# Designing a minibinder against Bacillus cereus 3-dehydroquinate dehydratase

A phenylalanine on a helix near the C-terminus marks this site on 3-dehydroquinate dehydratase from Bacillus cereus, with a strand and several loops alongside. The binder is a 78-residue miniprotein. All structures and outcomes here are computed, and none has been measured.

Target sequence: MKKVLLVNGPNLNRLGVREVNVYGKGTLATLEADMKQEAEAMGVELECFQSNHEGAIIDRIHEAEDIYEGIILNPGAFTHYSYAIRDAIASISIPVIEVHISNIHQRESFRHESVTAAVCAGQIVGFGFYGYKLALFALMEKLREA

Starting binder: SLKAKSYNGKLVKSEEKDGKLYFEADVDGKIASFESDSTKDYEGKIFAAPTNLDGKDYYALVKIKDDKVNVYVIEPIN

Modelled complex:
Amino acid sequence: MKKVLLVNGPNLNRLGVREVNVYGKGTLATLEADMKQEAEAMGVELECFQSNHEGAIIDRIHEAEDIYEGIILNPGAFTHYSYAIRDAIASISIPVIEVHISNIHQRESFRHESVTAAVCAGQIVGFGFYGYKLALFALMEKLREA
Amino acid sequence: SLKAKSYNGKLVKSEEKDGKLYFEADVDGKIASFESDSTKDYEGKIFAAPTNLDGKDYYALVKIKDDKVNVYVIEPIN
Repeated sequence: MKKVLLVNGPNLNRLGVREVNVYGKGTLATLEADMKQEAEAMGVELECFQSNHEGAIIDRIHEAEDIYEGIILNPGAFTHYSYAIRDAIASISIPVIEVHISNIHQRESFRHESVTAAVCAGQIVGFGFYGYKLALFALMEKLREA
Repeated sequence: SLKAKSYNGKLVKSEEKDGKLYFEADVDGKIASFESDSTKDYEGKIFAAPTNLDGKDYYALVKIKDDKVNVYVIEPIN
């Protein structure tokens, strides 16, 4: 059975509380439950991790190389300035699909740049929670190519 | 679970306008059009886009590499 890691970065533990008009009413708990159900339907074991701490995310990415077949990553705001997370992704051999709930390219200009996208196997933005399901499918298609 | 139908073909044209890239492709004899909000680094990367395929709109995953196009049609929009 293939194992996949879902990583949600800073402030994603506040889903369903803040900026509901941007991110919707769903919570991190409902996102994780829905994603585990979708993964099970695909015969995939999904593990979920969320942290507001850059170093914890980096350590988890490093650990993931030896445990999981791939990563679905929403780095939150670190997307736009964390070269440390970029380097962590670049240092591992398993594919990473970057996902964002909102379309970051239609928001403030500082959100248009992703320093992590270039080292990821793909990027999915602006599909709400549905984007995570798309990311899982994209990751599984990427793994079939290998 | 998600299921997708795959279409494969070649990029016909691309155009940059107002910070977006617009693509048109001939995939398995059908005309697909889609856009990316990012002008950066789409080569070989999978991205999600609303995609028009022969006049119908779908949620799709798209990959473009060396002018080859793969489109994975997921479900109709509306």

That phenylalanine is target F137, initially touched by binder L2, A4, L61 and Y72, while binder I46 pairs its backbone with target A121 and Q123. Each trial makes replacements in the template, the best binder so far, and is compared with it.

## 1. D37E/L61A/K63L

D37E/L61A/K63L ranks far lower than the starting binder and is dropped. In the template, loop residue D37 hydrogen-bonds to target N103, while on strand 6, L61 rests against target F137 and A138 and K63 forms a salt bridge with target E145. The variant cannot be placed reliably, and the three changes cannot be separated.

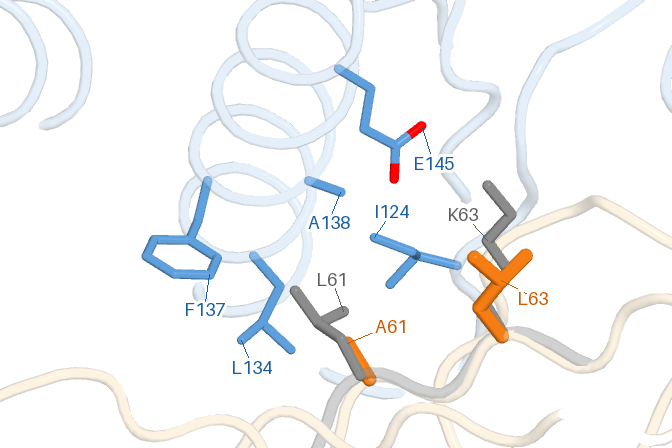
L61A and K63L, overlaid on the earlier pose near target F137, A138 and E145, with old side chains gray, new ones orange and target residues blue. The close-ups each come from a single predicted structure, whose polar contacts are dashed; only those that persist from model to model count as bonds in the text.

## 2. L2I/D41N/Y72L

Predicted affinity rises with L2I/D41N/Y72L, which becomes the template. Binder L2 touched target Y130, K133, L134 and F137 and made a backbone hydrogen bond to target E38; I2 keeps only F137. Binder N41 has no steady partner, and L72 merely grazes target E141. Although binder L61 now reaches target L134, these mostly thinner contacts do not explain the gain.

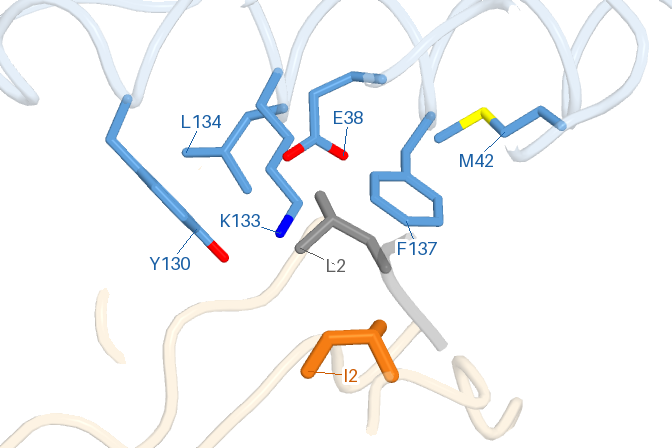
L2I beside target E38, Y130, K133, L134 and F137.

## 3. Y59W/L61F/L72R

With Y59W/L61F/L72R, the design ranks far lower, so the template stays. Binder Y59 and L61 cover target F127, Y130, L134, F137 and A138, and L72 lies near E141. No dependable pose emerges. Two larger rings on strand 6 may crowd this surface, though the arginine could also contribute.

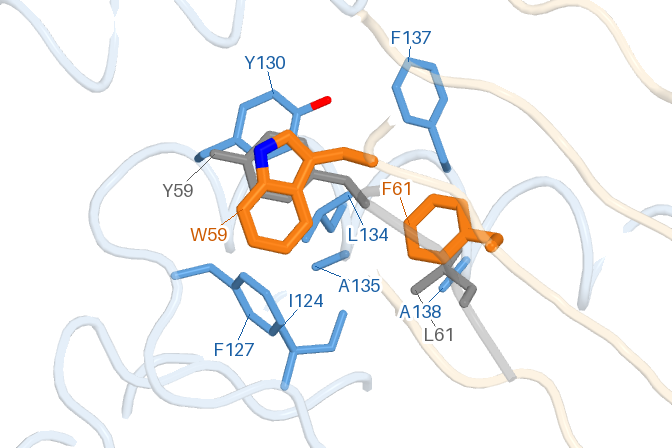
L61F and Y59W by target F127, Y130, L134, F137 and A138.

## 4. D37N

D37N ranks higher and is carried forward. The binder's aspartate hydrogen-bonded to target N103 and Q106 and touched H105. Asparagine keeps the N103 bond, lies against target V125 and bonds to the backbone of V125 and G126. Its amide can donate hydrogen bonds as well as accept them, which probably suits these backbone groups. Binder D18 and G19 also gain backbone bonds to target Q106 and N103.

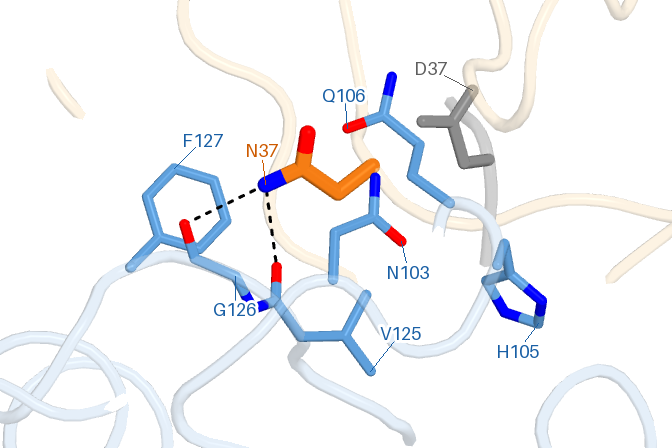
D37N among target N103, H105, Q106, V125 and G126.

## 5. F47Y

F47Y leaves the ranking about level and is not kept. Either ring on binder strand 4 only brushes target Q123. The bonds from binder D18 and G19 disappear, as does that from N37 to target G126, which suggests they matter little.

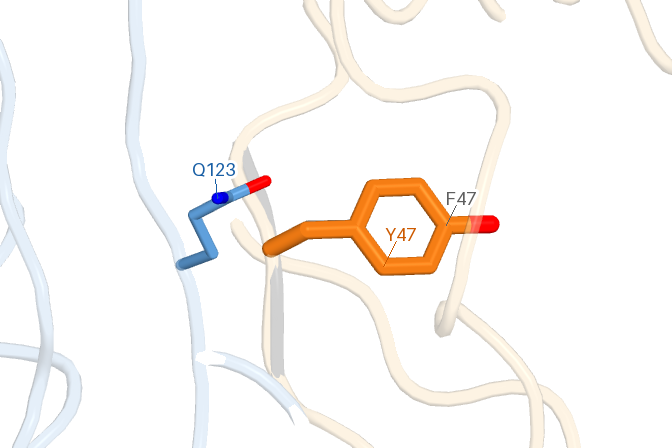
F47Y next to target Q123.

## 6. L61F

Predicted affinity falls sharply with L61F, and the template keeps its leucine. That side chain fits against target L134, F137 and A138, whereas the phenylalanine variant has no trustworthy pose. The space is probably too tight for a rigid ring. This replacement alone could account for trial 3.

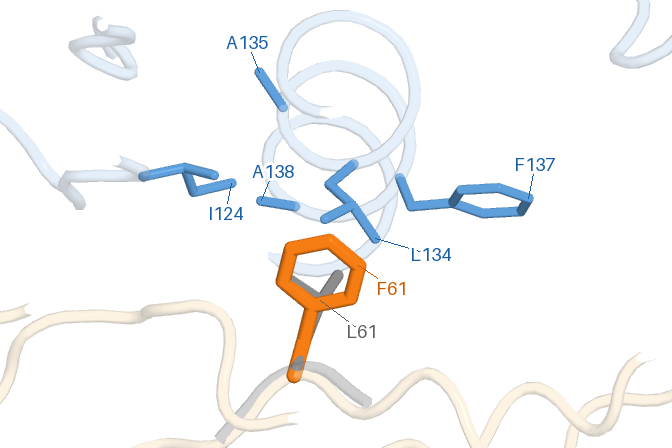
L61F, overlaid on the earlier pose, by target L134, F137 and A138.

## 7. K5E/N37Y/Y59F

K5E/N37Y/Y59F ranks lower and is set aside. Binder position 5 has no steady contact either way, and F59 meets target F127, Y130 and L134 just as tyrosine did. Binder Y37 still touches target N103 and V125 but lacks the asparagine's hydrogen bonds. That loss is a plausible cause, though it is not tested alone.

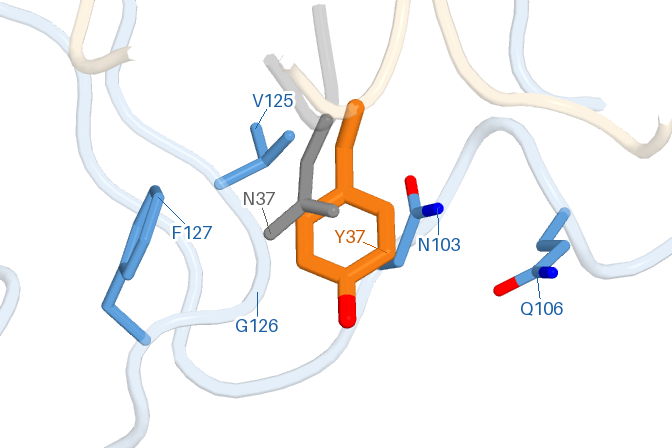
N37Y near target N103, V125 and G126.

## 8. E75Q

E75Q lowers predicted affinity and is discarded. On binder strand 7, E75 hydrogen-bonds to target Y130 and forms a salt bridge with K133. Glutamine is almost the same size yet holds neither partner, so the negative charge appears to secure this contact.

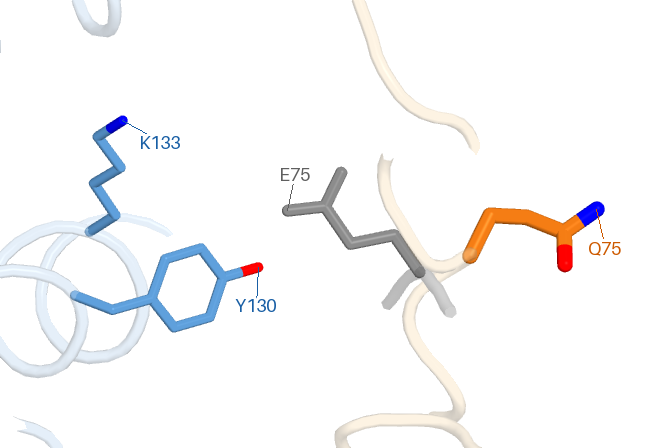
E75Q beside target Y130 and K133.

## 9. I74D

The design ranks far lower with I74D, which is not adopted. Binder I74 on strand 7 leans on target F137, and aspartate scarcely reaches it. Binder A4 and L72 pick up contact with that ring, but a carboxylate beside a nonpolar surface is likely costly because it gives up water without gaining a partner.

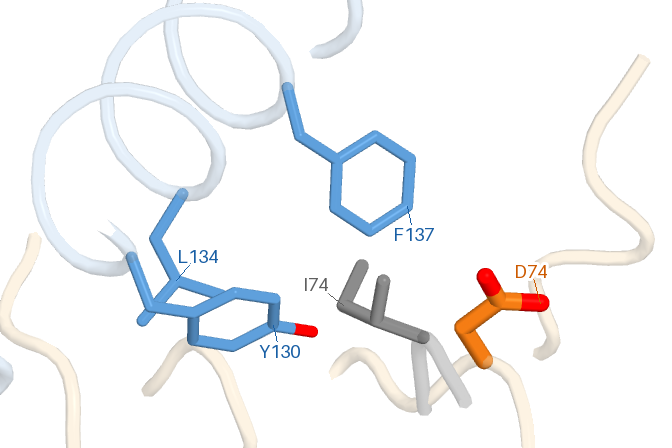
I74D facing target Y130, L134 and F137.

## 10. N37Y/Y59F/I74D

N37Y/Y59F/I74D also ranks far lower, leaving the template in place. Binder Y37 again lacks the asparagine's hydrogen bonds, F59 keeps its neighbors, and binder E75 loses its bond to target Y130. Here D74 does touch target F137, suggesting that aspartate's problem is its chemistry more than its reach. I74D alone was enough for a large drop.

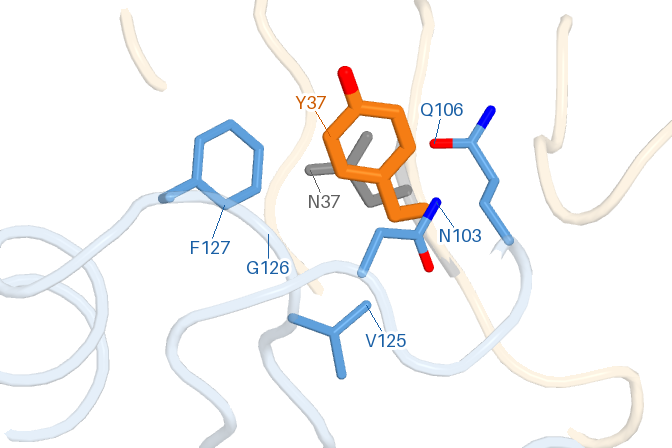
N37Y against target N103, V125 and G126.

## 11. I2V

I2V makes no clear difference to predicted affinity, and isoleucine stays. In this comparison neither side chain holds a steady target contact, so trimming this binder loop residue has little to disturb.

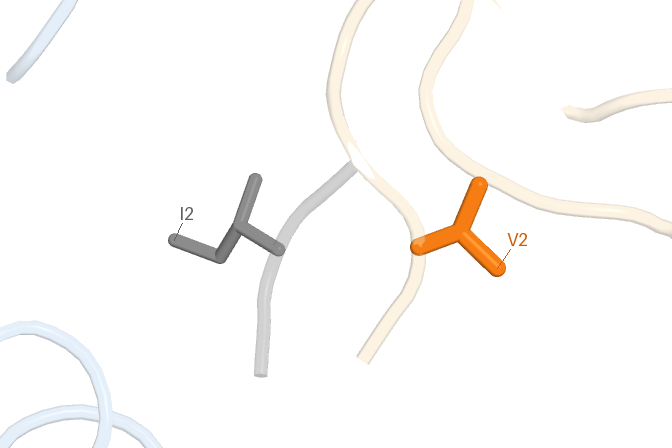
I2V, with the old binder overlaid on the new pose and no target residue close enough to draw.

## 12. K45E

Predicted affinity falls steeply with K45E, and the replacement is dropped. Binder loop residue K45 hydrogen-bonds to the backbone of target A118 and C120 and touches A121. Lysine can donate to backbone carbonyls, while glutamate cannot and would tend to be repelled. That may be why the variant finds no reliable placement.

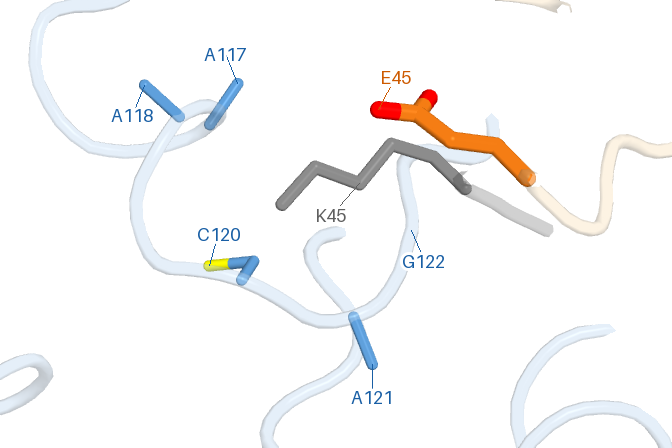
K45E by target A117, A118, C120 and A121.

## 13. L72N

L72N ranks lower, so leucine remains. Binder L72 rests against target E141, while the polar asparagine only skims E141 and F137. Binder K63 also ends up near the like-charged target K142. Losing nonpolar cover at the edge of the helix may explain the decline.

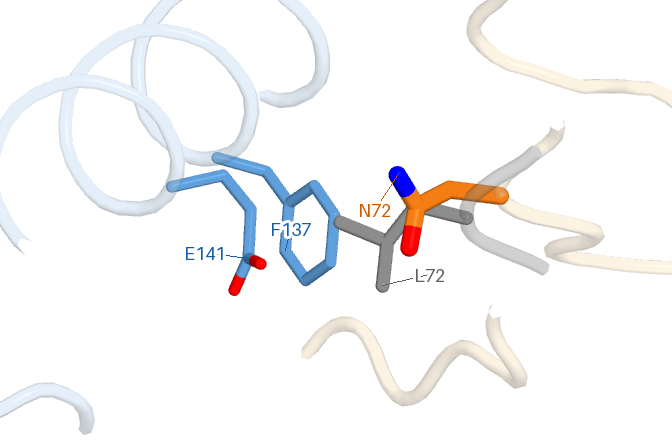
L72N near target F137 and E141.

## 14. F47M

The ranking holds about steady with F47M, which is not retained. Methionine, like both aromatic residues at this binder position, makes only glancing contact with target Q123. The side chain seems to contribute little to the interface.

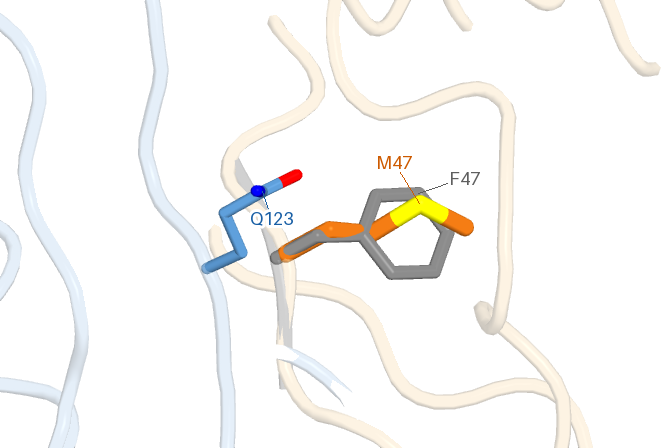
F47M alongside target Q123.

## 15. D67K

D67K ranks about the same, and the template is unchanged. This binder loop position has no steady target partner with either charge. Binder S38 and K40 gain contact with target H105, with no evident benefit.

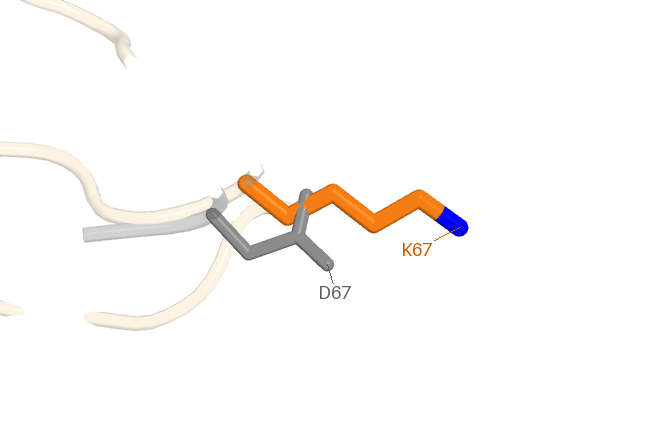
D67K, with no target residue near enough to draw.

## 16. Y59H

Predicted affinity is essentially unchanged by Y59H, and tyrosine is kept. Binder Y59 touches target F127, Y130 and L134; histidine retains only Y130. Binder S38 meanwhile gains contact with target H105. Either that compensates, or the larger ring's extra coverage adds little.

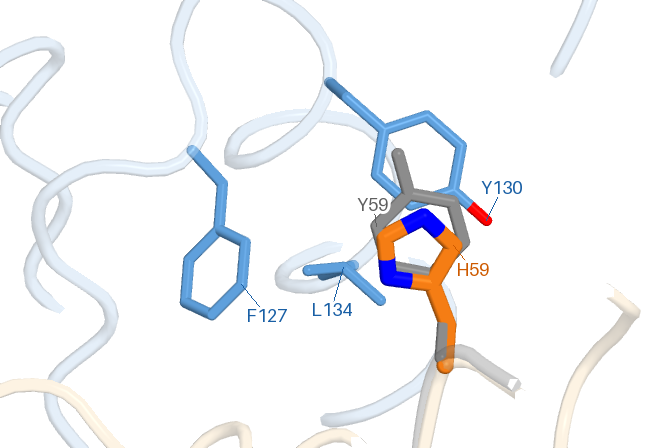
Y59H by target F127, Y130 and L134.

## 17. A4P

A4P raises predicted affinity and joins the template. Binder A4 has no steady contact at this stage, whereas proline settles against target F137. Its ring offers nonpolar surface to the aromatic side chain and may also stiffen the binder's N-terminal loop. The bond from binder N37 to target G126 is lost, again appearing dispensable.

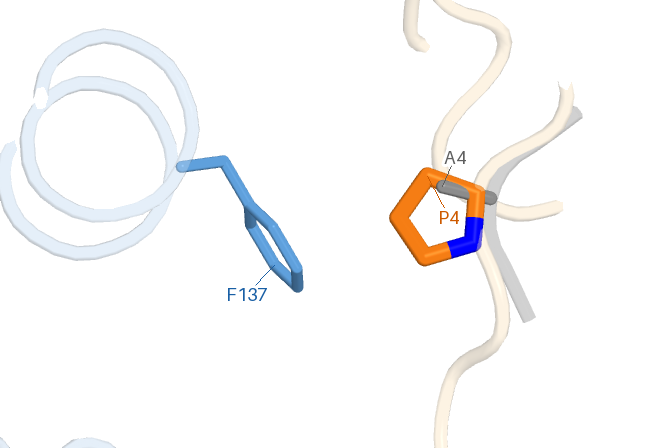
A4P next to target F137.

## 18. S38V

With S38V the design ranks higher, giving a new template. Binder S38 hardly reached target Q123 and V125, and valine sits against both. Binder K40 and N41 gain backbone hydrogen bonds to Q123, and N41 touches target A117. The branched, nonpolar side chain seems to seat the whole loop against the target's strand.

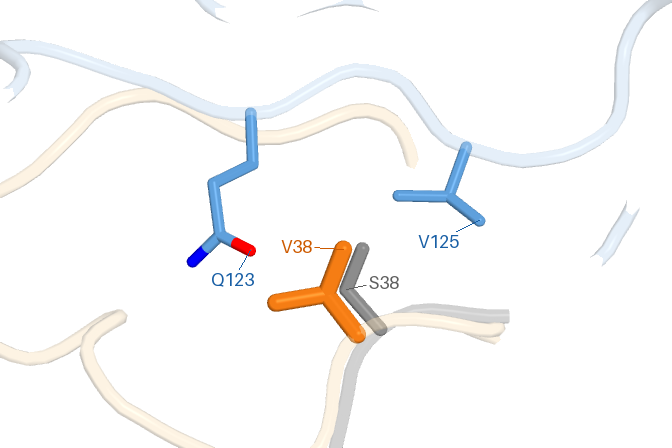
S38V beside target Q123 and V125.

## 19. V38I

V38I ranks about even and is not taken up. Isoleucine contacts target Q123 and V125 as valine does, while hydrogen bonds from binder K45 to target A117 and from binder A48 to target Q123 are lost. The extra carbon brings no net gain.

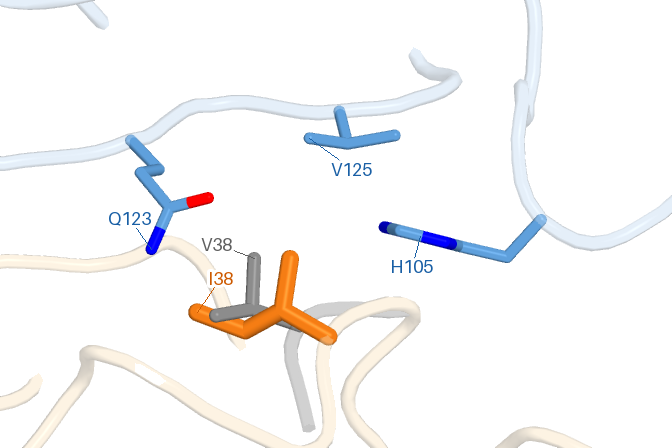
V38I among target H105, Q123 and V125.

## The resulting design

The best design comes from trial 18 and carries L2I/A4P/D37N/S38V/D41N/Y72L. It ranks far higher than the starting binder, and its interface is predicted with confidence.

Final binder: SIKPKSYNGKLVKSEEKDGKLYFEADVDGKIASFESNVTKNYEGKIFAAPTNLDGKDYYALVKIKDDKVNVLVIEPIN

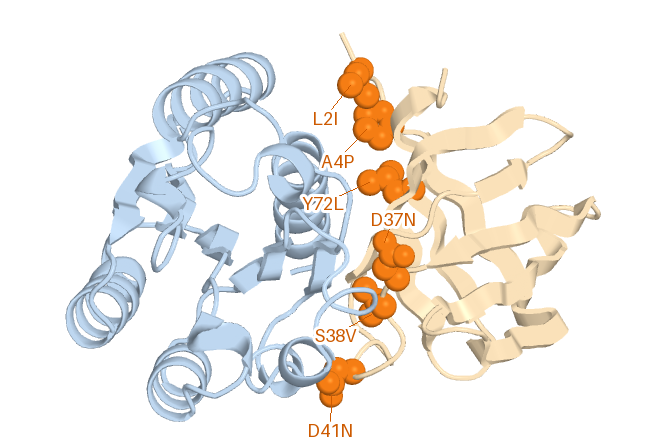
The final complex, with the target pale blue, the binder pale orange and side chains that differ from the start as orange spheres.

## What this target wants

Around target L134, F137 and A138, the predictions favor compact nonpolar side chains: leucine at binder position 61, isoleucine at 74 and proline at 4, with leucine at 72 against target E141.

Along the target's strand, the modelled interface pairs the backbones of binder I46 and A48 with target A121 and Q123. The predictions favor asparagine at binder 37, bonding to target N103 and the V125 backbone, and valine or isoleucine at 38 to cover Q123 and V125.

They also favor lysine at binder 45, facing the backbone of target A117, A118 and C120, and glutamate at 75, facing target Y130 and K133. Binder K40 and K63 form salt bridges with target E113 and E145, though neither is tested alone. Binder positions 2, 47, 59 and 67 tolerate the single replacements tried on them.

The changes to avoid, by prediction, are phenylalanine at binder 61, an acid at 45 or 74, asparagine at 72 and loss of the charge at 75.